# Side-chain replacements in a minibinder against a probable inosine/xanthosine triphosphatase

The target is a probable inosine/xanthosine triphosphatase. Its binding site is mostly helical, with an arginine-rich face beside a stretch of mixed hydrophobic and basic residues.

Target sequence: MKIAIGSTNPTKVRAARNVLRKIYPRAEFIAREVSSGVPKQPHGDKQTRRGAVNRARRVREALRADLGVGLEAGIIETEYGMMTCAWVAIVDQSGRVGIGGSTNMLLPDEVAARLKAGDELGEAMDAFANIENVKHKMGAIGILTRGLSNRQRAYEQIVKLAVARFLWKDKYKK

The 65-residue starting minibinder: LSQAEIDILLSALLDEMGLAYQAGKNLTAEVREEIARAVTDAHGVDFEDLKPDFDYWMKDAGTFL

Predicted starting complex, target first:
């Protein structure tokens, strides 16, 4: 069994491998960077989810894999303020799609103001906190929660949600 | 080391760096390596066997999303 991951980012790749290896212990994992078909920093759940699905489909086709995995994060506006979001898509050979979304975390007002002014989250976080390279591995989640969580563990939870339909594939129409 | 063993060790490293950060430590290059050595010791692994993957990951800039 071959599982293709539509990113070369080590954090995203490890998150997918850590979860999916438990379900598919003999799977070969291959990471390949593919286009998301959406902006580098997606705005809104719809755009972010589309990016995840595009990456999953494109990488599965490119590597002729049994499963393709796409992981995408973005930002959303809500009545409580600007938040993070993240989506994972898993696509099989028959075109079945598993979807999971999570990681809605409220951003500080300073960060939100910079994002509205056109900064990317990395730039806004750099300005918000004096950030070293290792803090990038933890992501905004790791930084703002002061290490209670991190970007890899957050993606792992979403991968778990996305795979659920494949544990029950005869119970979903598509 | 297998890919699965590397993934376990680097995941444990990330968790330990999170704890150190929560405790107010400055995660300098020296502190990060010290933590990585402690993680490999706890798993019965020679740090030198993890070092190529550790070095690569520490150099990768990544994104916040």
């Amino acid at each position: 069994m071959k599982i293709a991951i539509g990113s070369t980012n080590p954090t995203k790749v490890r998150a997918a491998r850590n979860v999916l290896r438990k379900i598919y212990p003999r799977a070969e994992f291959i990471a390949r960077e593919v286009s998301s078909g959406v902006p580098k920093q997606p705005h809104g759940d719809k755009q972010t989810r589309r990016g995840a699905v595009n990456r999953a489909r494109r990488v599965r086709e490119a590597l002729r894999a049994d499963l393709g995995v796409g992981l995408e994060a973005g930002i959303i506006e809500t009545e409580y303020g600007m938040m993070t979001c993240a989506w994972v898509a898993i696509v099989d050979q028959s075109g079945r799609v598993g979807i999971g979304g999570s990681t809605n975390m409220l951003l500080p007002d300073e960060v939100a103001a910079r994002l509205k002014a056109g900064d990317e989250l990395g730039e806004a976080m750099d300005a918000f906190a004096n950030i070293e390279n290792v803090k990038h591995k933890m992501g905004a989640i790791g930084i703002l929660t002061r290490g209670l969580s991190n970007r890899q563990r957050a993606y792992e939870q979403i991968v778990k949600l996305a795979v659920a339909r494949f544990l029950w594939k005869d119970k979903y129409k598509k | 080391l297998s890919q699965a063993e590397i993934d376990i060790l680097l995941s444990a490293l990330l968790d330990e760096m999170g704890l150190a950060y929560q405790a107010g430590k400055n995660l300098t290059a020296e502190v990060r390596e010290e933590i990585a050595r402690a993680v490999t010791d706890a798993h019965g692994v020679d740090f030198e066997d993890l070092k190529p993957d550790f070095d690569y990951w520490m150099k990768d800039a990544g994104t916040f999303l």

The structures and binding changes described here all come from computation, with nothing measured at the bench.

At the start, binder helix 1 forms salt bridges from D7 to target R14, R17 and R21, and from D15 to target R153. Helix 2 meets target V134, helix 3 lies against target P10 and K137, and the C-terminal tail reaches target A73 and L121. Each trial makes one replacement in the template, meaning the best design so far.

## Helix 3 and helix 1

Trial 1 is M58Y, and the variant is predicted to perform on par with the template. In binder helix 3, methionine makes a backbone hydrogen bond to target N133, whereas tyrosine rests against target K137. Binder F64 also loses its contact with target I143. The exchange seems to even out, and M58 stays.

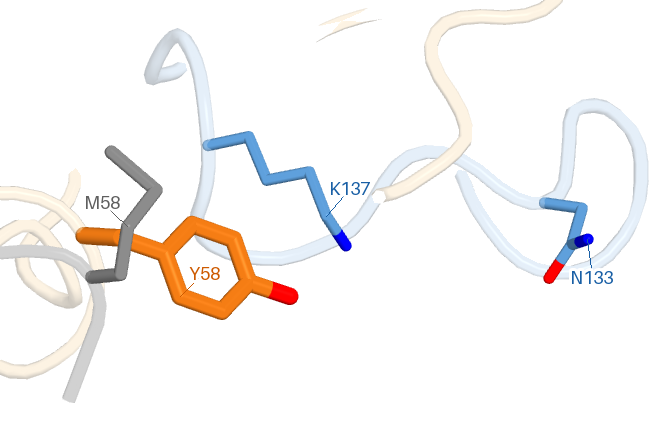
M58Y near target N133 and K137, with the old side chain gray, the new one orange and target residues blue, as in all close-ups. These views use one predicted model apiece and draw its polar contacts as dashes; the text counts only contacts that most of the models share.

In trial 2, M17R, predicted binding deteriorates sharply. Binder M17, in helix 1, only grazes target V134, and the arginine variant cannot be placed reliably on the target. One possible reason is that it brings positive charge close to target K137 and R151. The template keeps methionine.

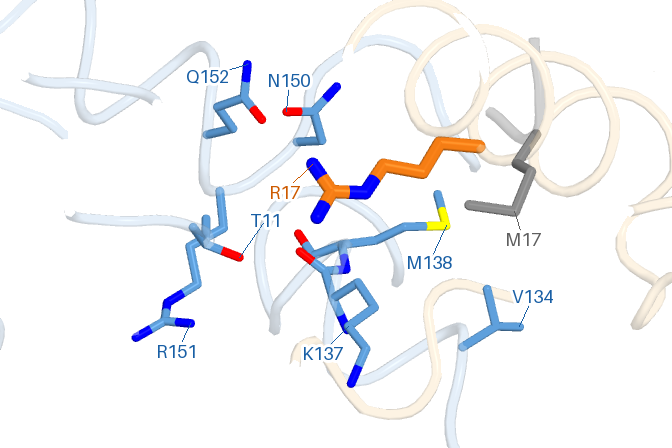
M17R laid onto the template's pose, with target T11, V134, K137, M138 and N150 to Q152.

Trial 3, Q22K, is one to drop, as it is expected to bind worse. Binder Q22, further along helix 1, lightly brushes target R146 and L148, while the lysine variant has no dependable pose. Repulsion from R146 is a reasonable guess, though there are no new contacts to check it against.

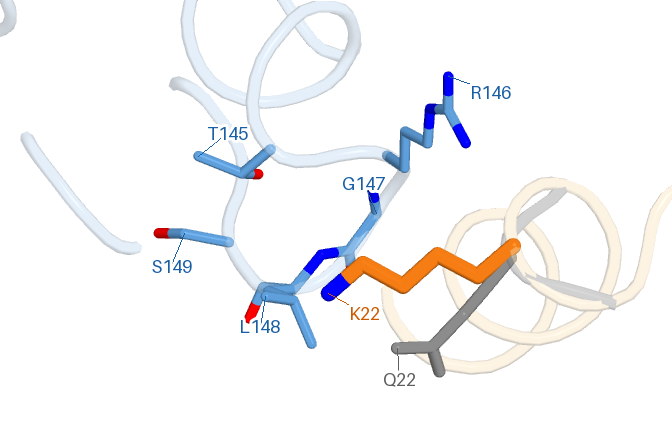
Q22K laid onto the template's pose, beside target T145 to S149.

After L10Q in trial 4, the modelled interface is plausibly far less stable. Binder L10, in helix 1, lies against target R14, and with glutamine no convincing arrangement of the complex emerges. Arginine has a hydrocarbon stem beneath its charged tip, and a polar amide probably covers that stem poorly. Leucine is retained.

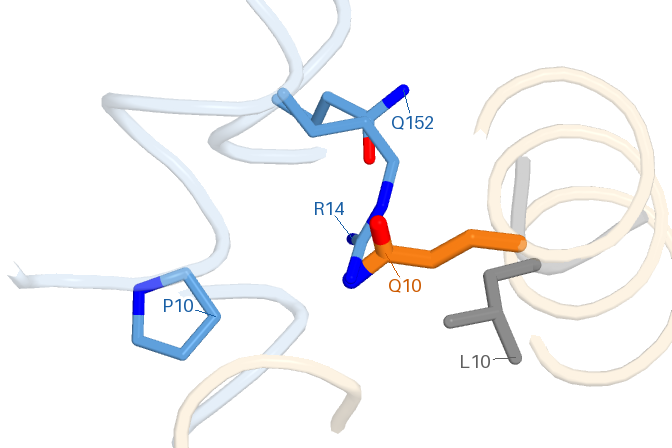
L10Q laid onto the template's pose, with target P10, R14 and Q152.

## Helix 2 and the loop before it

Trial 5 is R32I, which is predicted to perform far better than the template and takes its place. Both side chains sit against target V134 from binder helix 2, but isoleucine offers that valine a nonpolar partner and removes a positive charge near a basic stretch of the target. Either effect could contribute. Elsewhere, binder L27 gains packing with target K135 and M138, and binder D15 gains a hydrogen bond to target N150, while binder W57 loses contact with target P10.

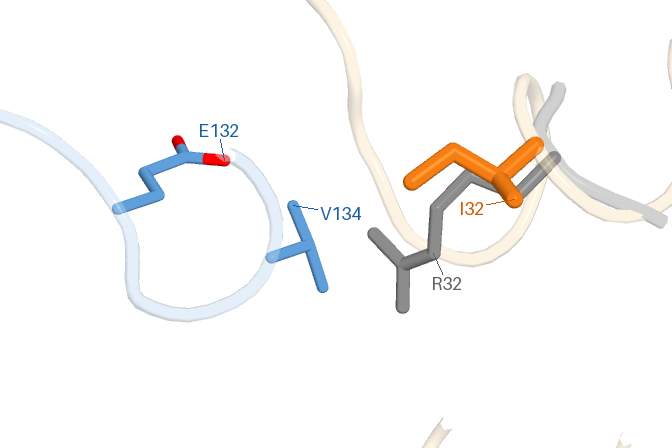
R32I beside target E132 and V134.

With L27I in trial 6, computed binding remains comparable. Leucine in this binder loop touches target K135 and M138, and isoleucine keeps only K135. The binder's tail also loses the backbone hydrogen bond from T63 to target R151 and the contact of L65 with target G74. These losses appear to cost little, and L27 stays.

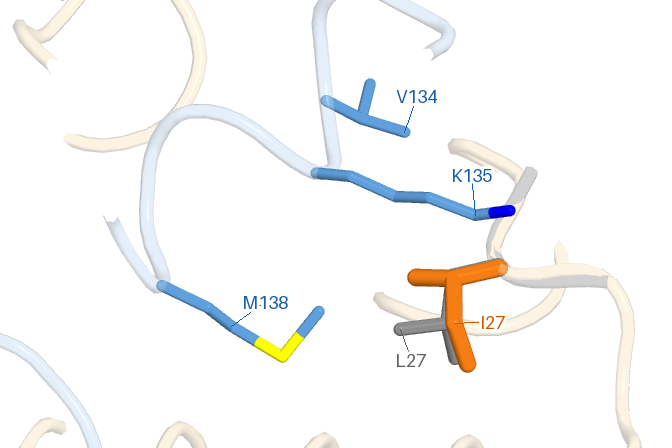
L27I with target V134, K135 and M138.

## The tail and the middle of helix 1

Trial 7, T63Y, is predicted to bind worse and is dropped. Threonine in the binder's tail hydrogen-bonds to target R151 through both side chain and backbone. Tyrosine keeps the backbone bond and leans on target N9, which apparently does not make up for losing a small, well-placed hydroxyl.

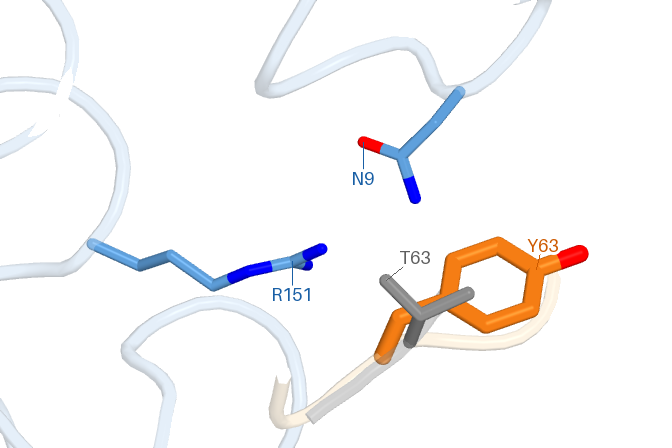
T63Y with target N9 and R151.

After S11D in trial 8, the modelled interface is plausibly less stable. Binder S11, in helix 1, hydrogen-bonds to target N18 and Q152. Aspartate keeps both bonds and adds salt bridges to target R14 and R153, but it also sits close to the like charge of target E156. Binder D7, Q22 and Y56 gain hydrogen bonds, while A4, D7 and L14 lose packing contacts. Repulsion and the cost of stripping water from a carboxylate may outweigh the new bonds, and serine remains.

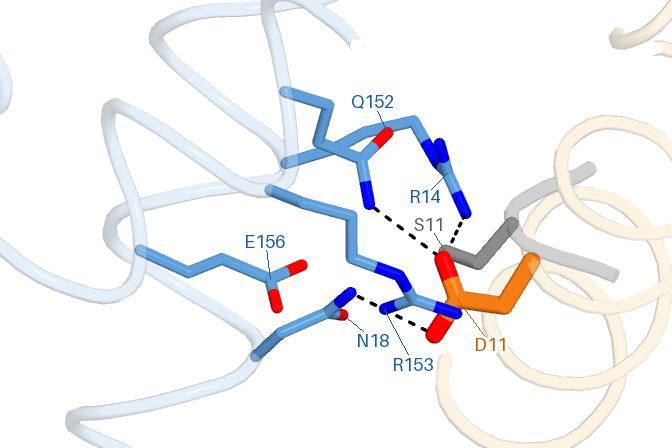
S11D among target R14, N18, Q152, R153 and E156.

Trial 9 is L10M, predicted to perform better than the template, and it is carried forward. Like leucine, methionine lies against target R14. Binder Q22 now touches target G147 and hydrogen-bonds to its backbone, and binder Y56 meets target P10, although binder L14 loses target K137 and binder D15 loses its bond to target N150. Taken with L10Q, this suggests that the position needs a nonpolar side chain, and that a flexible, unbranched one fits the arginine more comfortably.

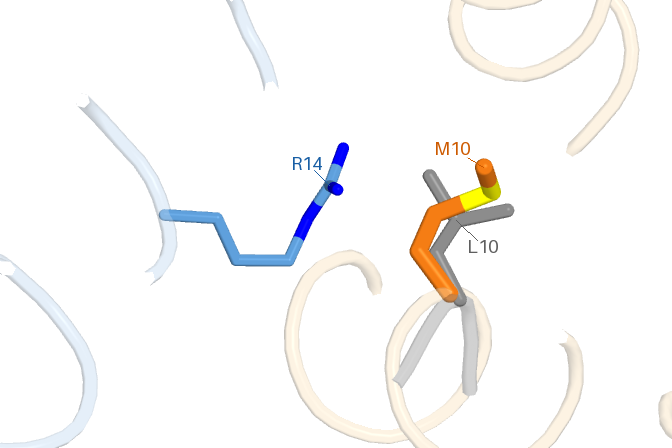
L10M against target R14.

## Facing the target's N-terminal segment

In trial 10, Y56F leaves predicted binding comparable. Either ring, on binder helix 3, rests on target P10, so the hydroxyl seems dispensable in this template. Binder Y21 gains a hydrogen bond to the backbone of target I143 and binder L65 contacts target Q41, with no clear benefit. Y56 is kept.

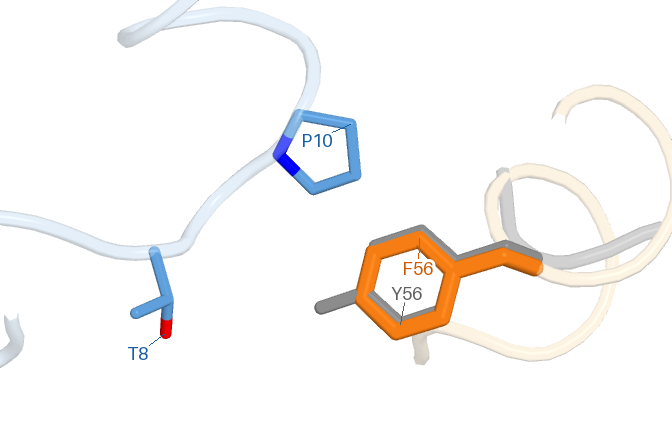
Y56F near target T8 and P10.

Trial 11, D60V, is expected to bind worse, so it is set aside. Binder D60, in the loop after helix 3, hydrogen-bonds to target N9 and touches P10. Valine retains the P10 contact and makes a backbone hydrogen bond to target K137, but loses the bond to N9. That loss, perhaps with the removal of negative charge beside a basic surface, is the likely cost.

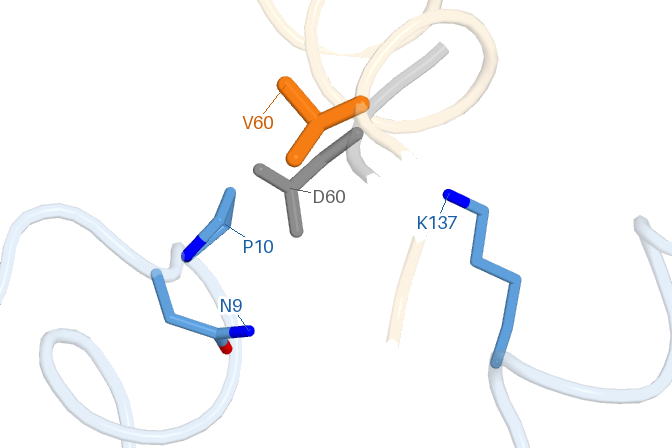
D60V with target N9, P10 and K137.

After A4E in trial 12, the modelled interface is plausibly as stable as before. Near the start of binder helix 1, alanine and glutamate both lie against target R21. The opposite charges form no salt bridge, which may be why nothing is gained, and the template keeps A4.

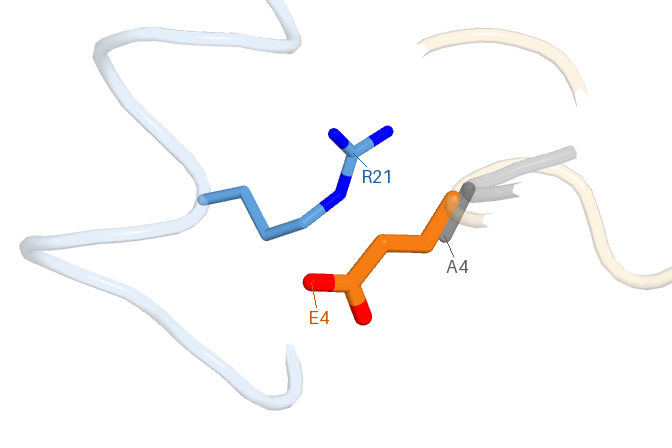
A4E beside target R21.

## The C-terminal tail

Trial 13 is A61D, which is computed to perform on par with the template. Binder A61 only skims target H136, and aspartate finds no lasting partner, though binder F64 picks up a contact with target K135. Position 61 seems peripheral, and alanine stays.

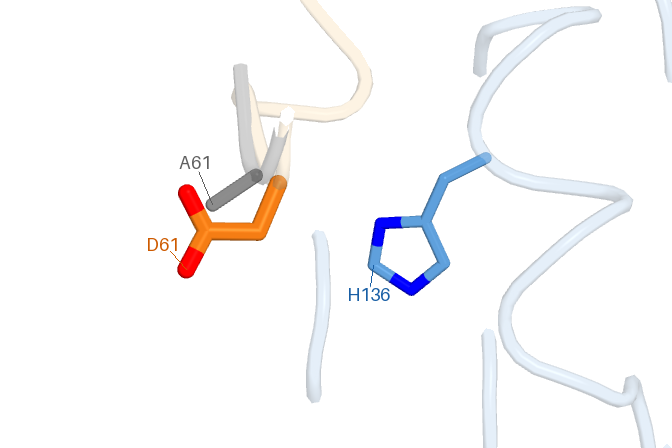
A61D near target H136.

With F64G in trial 14, predicted binding improves, and the variant becomes the template. Going into this trial, binder F64 rests against target L121. Glycine gives up that packing, but the backbones of binder G64 and L65 both gain hydrogen bonds to the backbone of target A140. Binder Y21 and Y56 also gain bonds to the backbones of target I143 and T8, respectively. Glycine's small size and conformational freedom probably let the tail settle where the ring would not allow it.

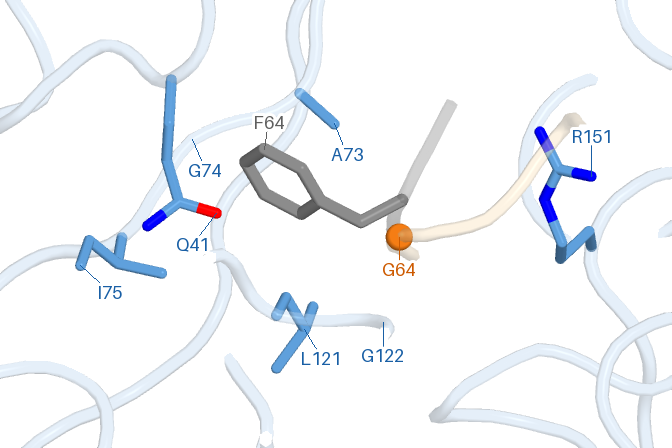
F64G with target Q41, A73 to I75, L121, G122 and R151.

## The start of helix 2

Trial 15, A29D, brings no gain and no loss in predicted binding. Binder A29 has no persistent contact with the target, and aspartate only just reaches target K137, while binder M17 loses its packing with target M138. The charge may be too loosely engaged to matter, and it is not adopted.

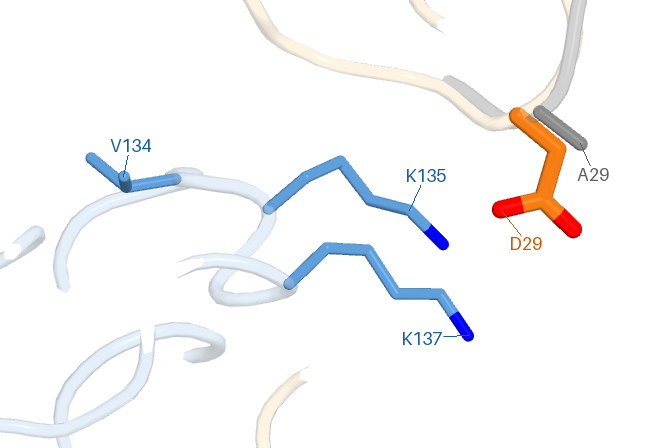
A29D near target V134, K135 and K137.

After A29I in trial 16, the modelled interface is plausibly just as stable. Isoleucine, like alanine, makes no consistent contact with the target, and A29 stays. With small, acidic and bulky nonpolar residues faring alike, this position probably contributes little.

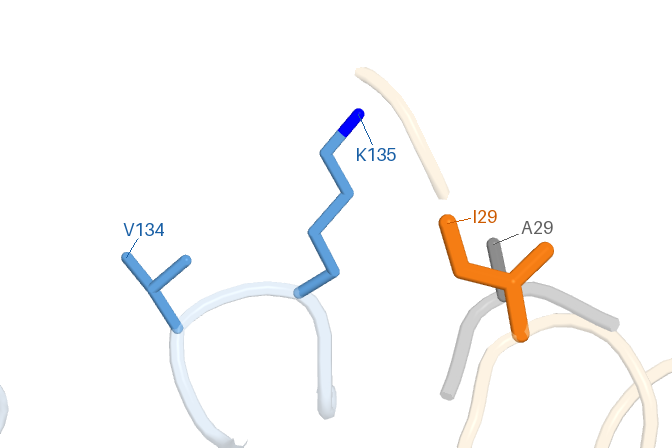
A29I near target V134 and K135.

## The best design and what the target favors

The best design of the series carries L10M+R32I+F64G and is predicted to bind far better than the start, with a confidently modelled interface.

Its sequence: LSQAEIDILMSALLDEMGLAYQAGKNLTAEVIEEIARAVTDAHGVDFEDLKPDFDYWMKDAGTGL

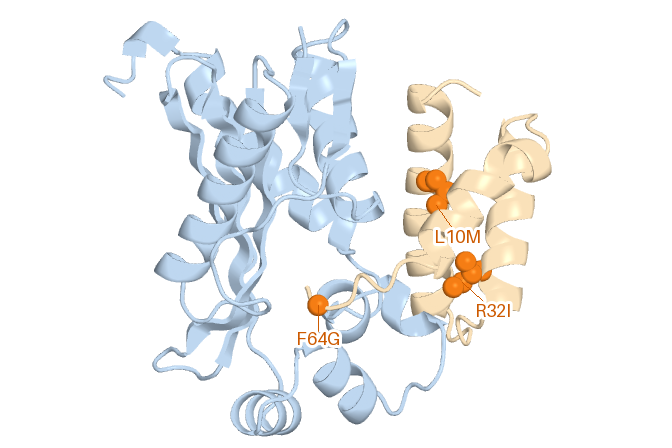
The whole final complex, with the target pale blue, the binder pale orange and side chains that differ from the start as orange spheres.

Along binder helix 1, the predictions favor a mix of acidic, neutral polar and nonpolar residues. D7 and D15 pair with the target's arginines, and Y21 lies against target G142, I143 and R146, although no trial tests these three. Binder position 10 does best with methionine against target R14, and position 11 prefers serine to aspartate for bonding to target N18 and Q152.

Around target V134 and M138, the predictions favor nonpolar side chains at binder positions 17, 27 and 32. Isoleucine at 32 gives the largest predicted gain, even though its own contact with V134 is not a steady feature of the final model. Target P10 is covered by aromatic rings at binder 56 and 57, and aspartate at binder 60 bonds to target N9.

In the tail, the models prefer threonine to tyrosine at 63 and glycine to phenylalanine at 64. In the final complex, the tail's backbone pairs with that of target A140 and I141, and binder L65 nestles among target A73, T84, T103, I141 and Y155.

The predictions argue against positive charge at binder 17, 22 or 32, a polar amide at 10, an acid at 11 beside target E156, and valine in place of the aspartate at 60. The replacements tried at binder 4, 27, 29, 56, 58 and 61 make little predicted difference.